# Tuning a nanobody against ferrous iron transport protein A

Target, ferrous iron transport protein A from Eubacteriales: MEHKKSLAFLPVGEKAKVLSVENSGDMKRRLQDLGVIKGTDISCILDSISGDIKVYLIRGAYIAIRKSDAELIFLK

Starting nanobody (VHH), numbered sequentially along the chain: EVQLVESGGGLVQAGESLRLSCAASGSLSMYWQFGWYRQPPGKQREGVAAITRYGITQYAESVKGRFAISKANAKNTVYLQMNSLRPEDTAVYYCKVKRDDLDYWGQGTQVTVSS

Folding the sequences together gives this model.
């Protein structure tokens, strides 16, 4: 059974819906406060030139998320 | 396979301009993001500029206001316009493209800025 579609691998210019947020502690709370919860639409806007962060559009806001954190946000 | 050919490098005096080109194989619509990186003598490679296929740009602080990245989809080419060049801009400049989450690099073109 395939479940490996994380936000970190959402290509620039594509959108998806959140399936689950498996981050823990303060990171999970911060993501929930930004609206990153099951069913939320997220679009990937750019990959940073530093290589460690991607920028997403979430509920009308541009949100930078580290790739390591985005790996724990799973998509439908 | 992805093929990238950089051109436009050379020797120039401080204050002058150069335009780098990166010709990519296939259509630019195959790639999500395009970038220019540089490796100064004796230093690590660093990011200079990037543009998404939808036109959103990023720049390193050291080049903002002097460099401009652009693309011409009809020519399958990405450009870096470099104005007001300084000796510290001397480096090998590399084109990079992103397809899915994979990076592809060109061979590099030398830019040398003399005082």
């Amino acid at each position: 059974m395939e479940h490996k579609k994380s936000l970190a691998f959402l290509p620039v210019g594509e959108k998806a819906k959140v399936l689950s947020v498996e981050n823990s502690g303060d990171m999970k709370r911060r993501l929930q406060d930004l609206g990153v919860i099951k069913g939320t639409d997220i679009s990937c806007i750019l990959d940073s030139i530093s290589g460690d962060i991607k920028v997403y559009l979430i509920r009308g806001a541009y949100i930078a998320i580290r790739k390591s954190d985005a790996e724990l946000i799973f998509l439908k | 396979e992805v093929q990238l050919v950089e051109s436009g490098g050379g020797l120039v005096q401080a204050g002058e301009s150069l335009r780098l080109s990166c010709a990519a194989s296939g259509s630019l619509s195959m790639y999500w993001q395009f970038g220019w990186y540089r490796q100064p003598p004796g230093k690590q490679r660093e990011g200079v500029a990037a543009i998404t296929r939808y036109g959103i740009t990023q720049y390193a602080e050291s080049v903002k206001g002097r460099f401009a990245i652009s693309k011409a989809n009809a020519k399958n080419t990405v450009y870096l316009q470099m104005n007001s060049l300084r000796p510290e801009d001397t480096a090998v400049y590399y084109c990079k493209v992103k397809r899915d989450d994979l990076d592809y690099w060109g061979q590099g073109t030398q830019v040398t800025v003399s005082s």

All structures and binding effects described here were predicted by computation, and none was measured in an experiment.

## Design 1: Q33Y

The swap Q33Y, in CDR1 of the nanobody, ranked worse than the starting design. Q33 had rested against target D47 and hydrogen-bonded to its backbone. With tyrosine there, no reliable binding pose was predicted. A rigid aromatic ring probably could not reproduce the bond made by glutamine's flexible amide. The starting design remained the incumbent, the best so far and the basis for the next swap.

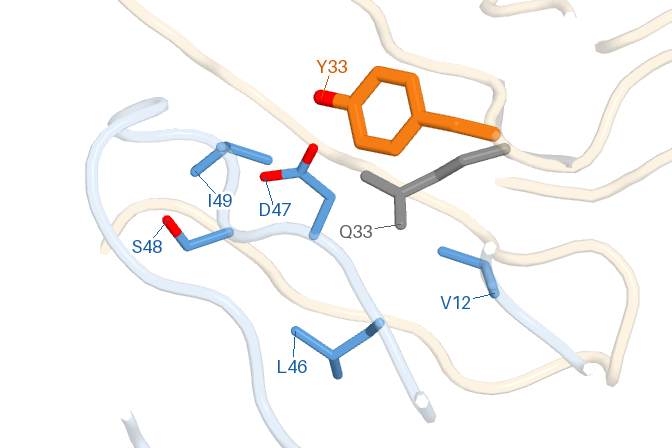
Q33Y laid onto the earlier design's pose near target V12, L46, D47, S48 and I49, with the old side chain gray, the new one orange and target residues blue. The close-ups each come from a single predicted structure, whose polar contacts are dashed; only those that persist from model to model count as bonds in the text.

## Design 2: Q33A

Q33A, at the same CDR1 position, also ranked worse than the incumbent and was dropped. Alanine's methyl group could not replace the hydrogen bond to the backbone of target D47, and the modelled complex was again uncertain. Since a small residue fell short as well as a large one, crowding alone seemed an unlikely explanation.

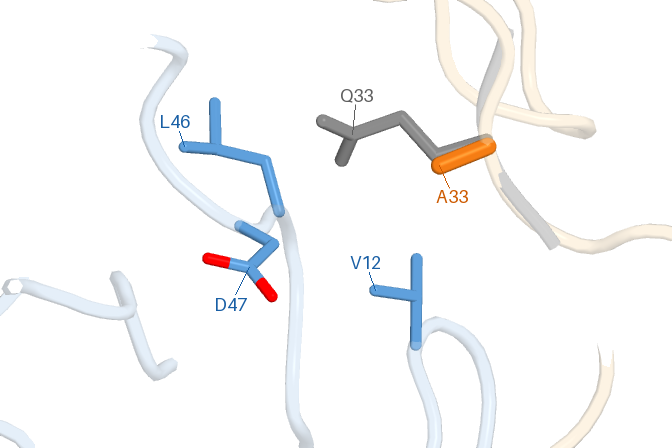
Q33A overlaid on the earlier design's pose, with target V12, L46 and D47.

## Design 3: Q58R and D101L

Pairing Q58R in CDR2 with D101L in CDR3 gave a design that ranked worse. Q58 had hydrogen-bonded to the backbone of target D47 and I49 while lying against S48 and I49. The binder's D101 had formed a salt bridge with target K54, but also sat near the like charge of target D47. Leucine would remove both the attraction and the repulsion, and arginine may have been too long to preserve the backbone bonds. No dependable pose emerged, neither swap could be blamed alone, and both were discarded.

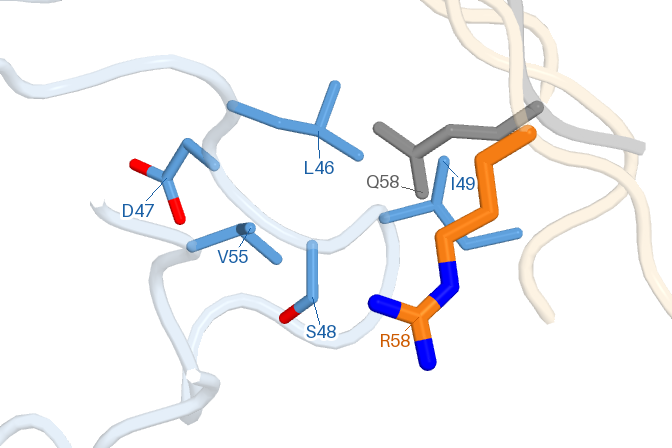
Q58R beside target L46, D47, S48, I49 and V55.

## Design 4: Q33S

With Q33S in CDR1, the nanobody ranked worse, and the incumbent stood. Serine can form hydrogen bonds, but it was probably too short to reach the backbone of target D47 as glutamine had. The binder could not be placed with confidence, which suggested that polarity without reach was insufficient here.

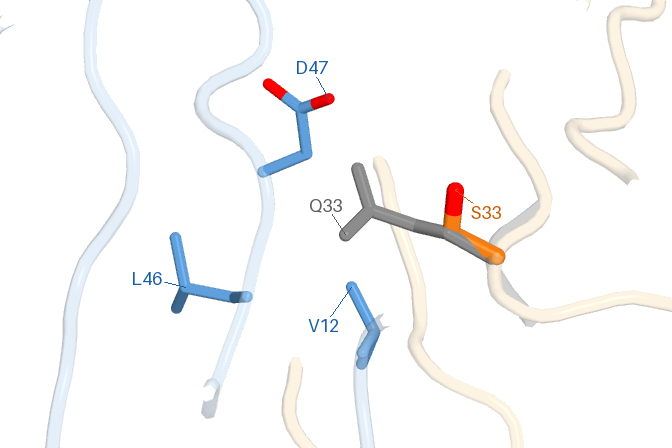
Q33S superimposed on the earlier design's pose, near target V12, L46 and D47.

## Design 5: Y59P

The CDR2 swap Y59P ranked about level with the incumbent and was not kept. Tyrosine and proline each only grazed target I49. The neighbouring binder residue Q58 lost its hydrogen bond to the backbone of target D47, apparently at little net cost, so that particular bond may have been dispensable.

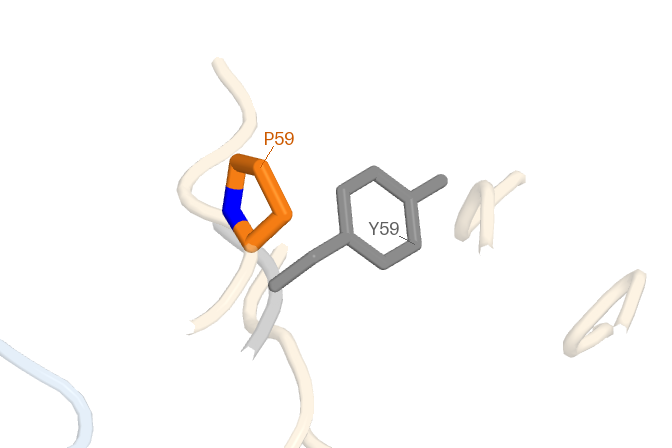
The Y59P swap, with no target residue near enough to be drawn.

## Design 6: Y54S and Q58D

Two CDR2 swaps, Y54S and Q58D, together ranked better, and this design became the incumbent. Binder position 54 made no consistent target contact as either tyrosine or serine. D58 kept the hydrogen bond to the backbone of target I49 and the packing against S48 and I49, gave up the bond to D47, and gained contact with L46.

A short carboxylate is a good acceptor for a backbone NH and may have suited this target loop. Because the swaps came together, however, the gain could not be assigned to either one.

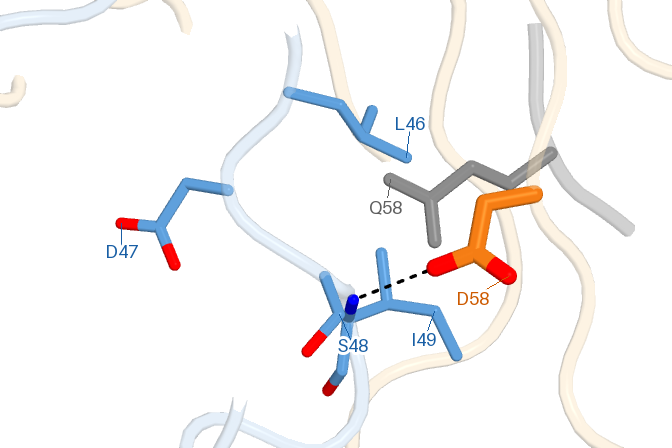
Q58D alongside target L46, D47, S48 and I49.

## Design 7: K98R and D101E

The charge-preserving CDR3 swaps K98R and D101E ranked worse as a pair and were set aside. K98 had both packed against target D47 and formed a salt bridge with it, whereas R98 kept only the bridge. D101, which in this incumbent merely brushed target P11, gave way to a glutamate that lay against it more fully. The lost packing may have outweighed the new contact, though the two effects were not separated.

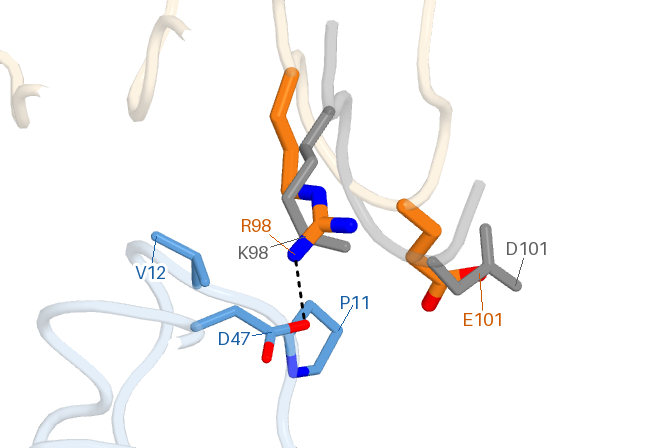
K98R and D101E with target P11, V12 and D47.

## Design 8: I56P

Introducing I56P into CDR2 made the design rank worse, so isoleucine stayed. I56 had lightly touched target I45 and Y62, while proline made only a glancing contact with target L46. The binder's D58 also stopped packing against target I49. Proline restricts the backbone, and it may have shifted the loop enough to disturb a contact two residues away.

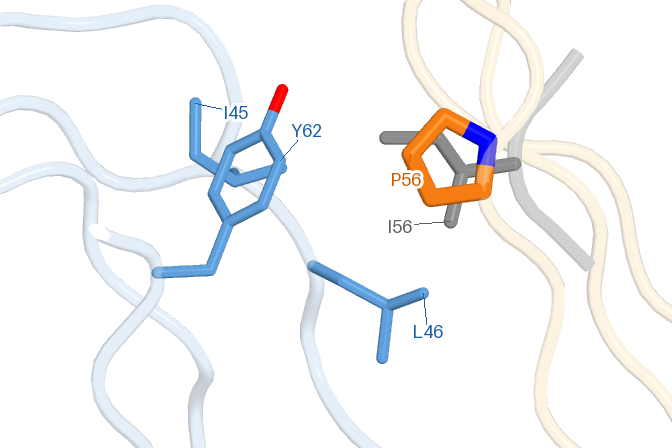
I56P near target I45, L46 and Y62.

## Design 9: Q33R

Q33R in CDR1 ranked far worse than the incumbent and was rejected. A positive charge near target D47 might have looked attractive, but glutamine's hydrogen bond had been to the backbone of that residue, not to its carboxylate. Arginine yielded no trustworthy pose. Taken with tyrosine, alanine and serine, it suggested that this site depended on glutamine's particular length and amide geometry.

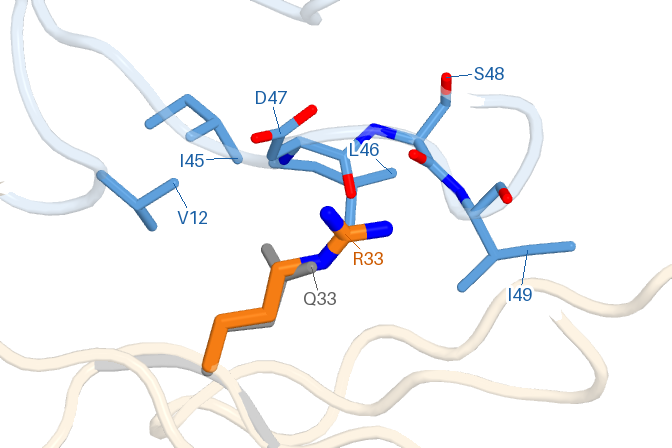
Q33R laid onto the earlier design's pose, among target V12, I45, L46, D47, S48 and I49.

## Design 10: D100T

After the CDR3 swap D100T, the ranking was essentially unchanged. D100 had sat close to target E14, placing two negative charges together. Neutral threonine removed that pairing but only skimmed target P11 and E14. The repulsion may have been weak, as is common between charges exposed to water. The incumbent kept D100.

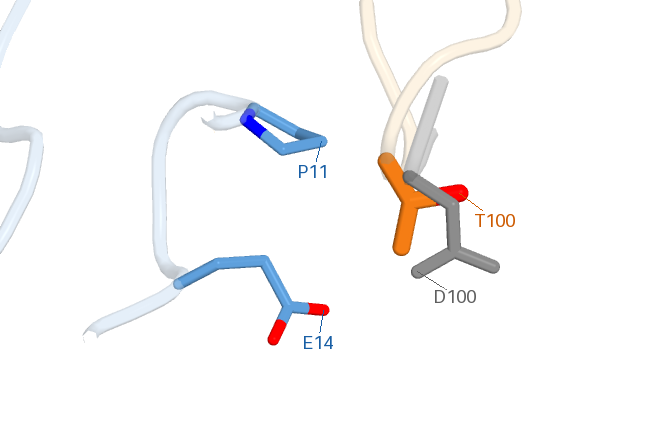
D100T next to target P11 and E14.

## Design 11: D58T

The design carrying D58T in CDR2 ranked far worse and went no further. D58 had nestled against target L46, S48 and I49 and hydrogen-bonded to the I49 backbone, but with threonine the prediction did not settle on a convincing complex. Threonine branches close to the main chain and lacks the side-chain carbonyl shared by aspartate and glutamine, so it plausibly could not meet the target backbone in the same way.

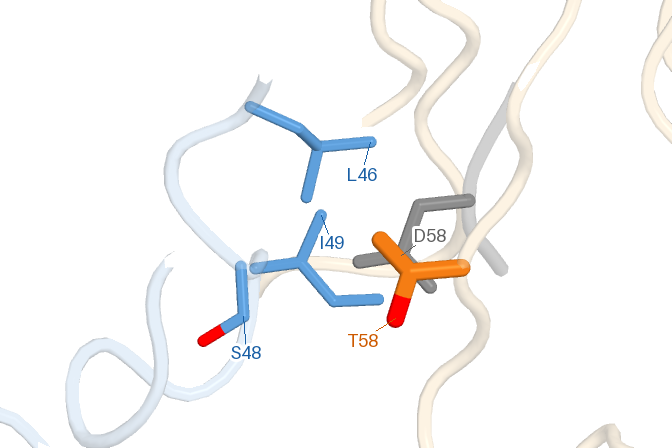
D58T with target L46, S48 and I49.

## Design 12: T52I and I56Y

Combined in CDR2, T52I and I56Y ranked far worse, and neither was retained. T52 had leaned on target L46, and I56 had made faint contact with target I45 and Y62. Larger side chains might have been expected to cover more of this hydrophobic patch, yet no reliable pose resulted. One or both may have been too bulky for the space between CDR2 and the target's strands.

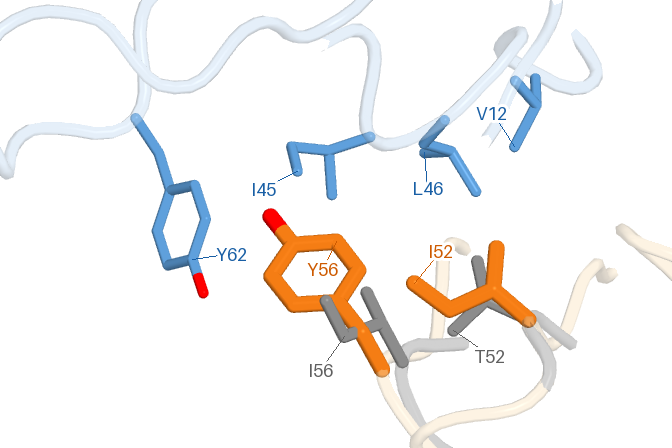
T52I and I56Y near target V12, I45, L46 and Y62.

## Design 13: D58Y and D101T

D58Y in CDR2 and D101T in CDR3 produced a design that ranked far worse, leaving the incumbent in place. D58 had supplied a hydrogen bond to the backbone of target I49 and packing against L46, S48 and I49, whereas D101 had scarcely reached target P11. The new arrangement was too uncertain to interpret. Losing D58 was the likelier cause, given the effect of D58T alone, but D101T could have contributed.

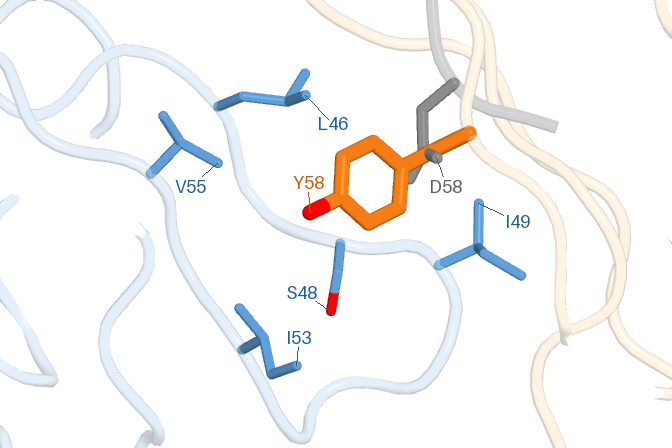
D58Y among target L46, S48, I49, I53 and V55.

## Design 14: T52S

On its own, the CDR2 swap T52S ranked better and was carried into the new incumbent. Threonine had contacted only target L46, while serine lay against both I45 and L46. Elsewhere, binder Q33 gained packing with target L46 and binder I56 with target Y62, although binder D58 lost its packing with target I49.

Removing one methyl group thus broadened the modelled contact. The smaller residue probably let the nanobody settle closer to the target's strands, a reading consistent with the poor showing of the pair that included T52I.

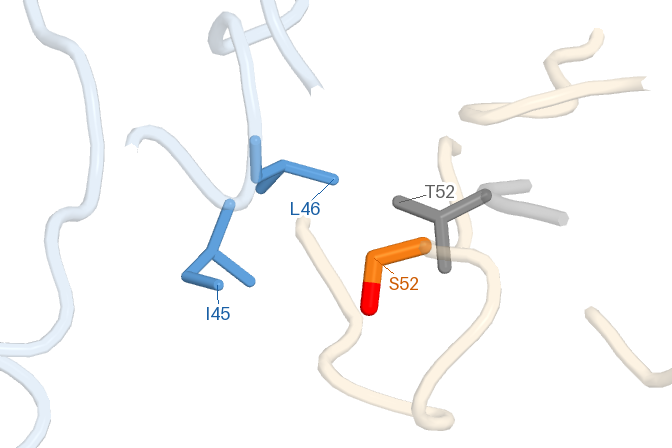
T52S beside target I45 and L46.

## Design 15: S54G

S54G in CDR2 ranked neither better nor worse to any clear degree, so serine was retained. In this incumbent, binder S54 had just brushed target I45 and Y62, and glycine made no lasting contact at all. The serine side chain evidently contributed little from its place at the edge of the interface.

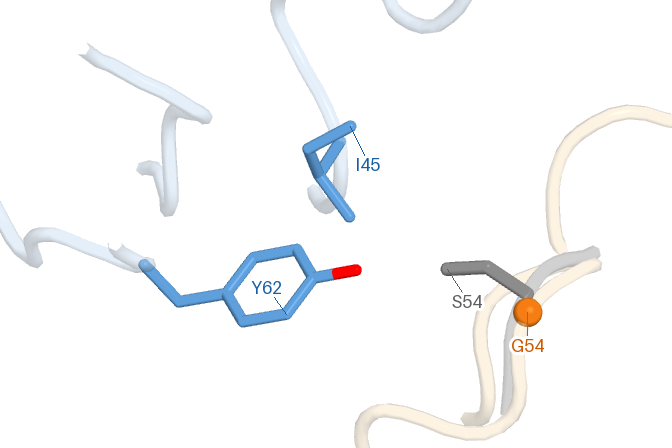
S54G with target I45 and Y62.

## Design 16: W32S and K98S

A design with W32S in CDR1 and K98S in CDR3 ranked about the same as the incumbent and did not replace it. W32 had covered target V12 and G13, while S32 kept the V12 contact and added a hydrogen bond to its backbone. K98 had by then been only marginally in touch with target V12 and D47, and S98 made no steady contact. Binder D100 also came near the like charge of target E14. The new hydrogen bond may have offset these costs, although neither swap was tested alone.

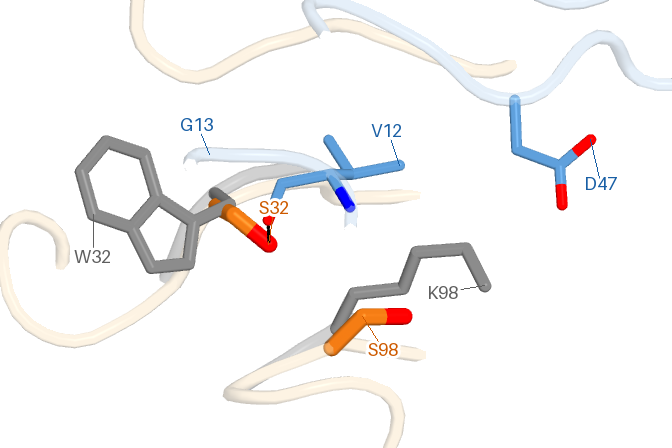
W32S and K98S near target V12, G13 and D47.

## Design 17: I56F and K98G

When I56F in CDR2 was joined by K98G in CDR3, the design ranked far worse and was abandoned. I56 had packed against target I45 and Y62, and phenylalanine instead met L46, V55 and Y62. Glycine gave up K98's slight contacts with target V12 and D47. Binder A50 gained contact with target I49, while binder D101 lost its packing with target P11.

These contacts did not explain so large a drop. Extra bulk in CDR2 or a more flexible CDR3 might have been responsible.

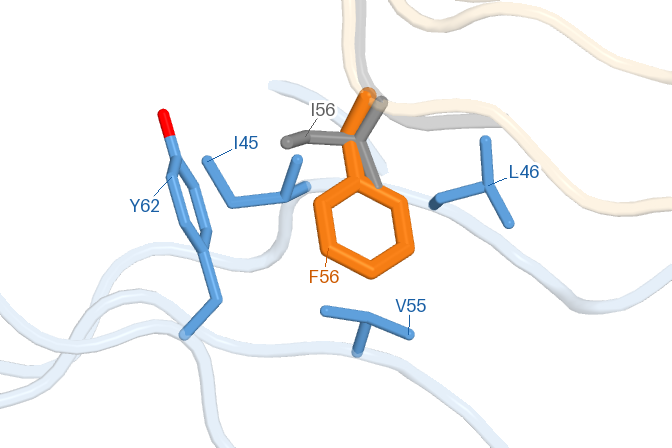
I56F among target I45, L46, V55 and Y62.

## Design 18: D101R

The single CDR3 swap D101R ranked better and gave a new incumbent. Aspartate had rested against target P11, and arginine preserved that contact while adding a salt bridge to target E14. Its long, positively charged side chain probably improved predicted binding by reaching an acidic partner. Leucine, glutamate and threonine, each tried here alongside another swap, could not have formed that bridge.

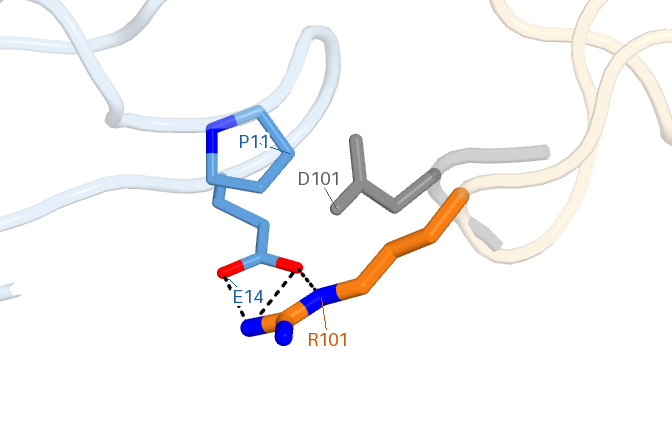
D101R beside target P11 and E14.

## The final design

The best design overall was design 18, which carried T52S, Y54S, Q58D and D101R. It ranked far better than the starting nanobody, and its interface was predicted with confidence.

Final sequence: EVQLVESGGGLVQAGESLRLSCAASGSLSMYWQFGWYRQPPGKQREGVAAISRSGITDYAESVKGRFAISKANAKNTVYLQMNSLRPEDTAVYYCKVKRDRLDYWGQGTQVTVSS

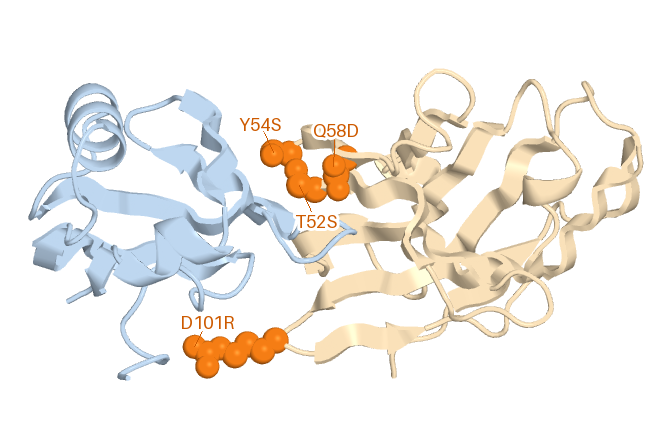
The whole final complex, with the target pale blue, the binder pale orange and the side chains that differ from the start shown as orange spheres.

## What this target wants from a binder

The predictions favored closely fitted polar side chains along the target stretch from I45 to I49. Binder Q33 hydrogen-bonded to the backbone of target D47 and packed against L46 and D47, and every replacement tried ranked worse. Binder D58 bonded to the backbone of target I49 and lay against S48. Glutamine was workable there, threonine was not, and pairs containing arginine or tyrosine at that position also lost ground.

Against the target's hydrophobic strands, the predictions favored modest size: serine at binder position 52, next to target I45 and L46, and isoleucine at 56, next to target I45, V55 and Y62. Proline at 56 was disfavored, as were designs with more bulk at either position, though the larger residues were tried only in paired swaps.

In CDR3, the preferred design set positive charges opposite the target's acids, with binder R101 bridging to target E14 beside P11, and binder K98 to target D47. The evidence was firmer for R101, since K98 and binder W32, which covered target V12 and G13, could together become serine with little change. Swaps at binder positions 54, 59 and 100 made little difference when tried singly. Overall, the predictions favored preserving the two backbone hydrogen bonds, keeping CDR2 compact and offering target E14 a positive partner.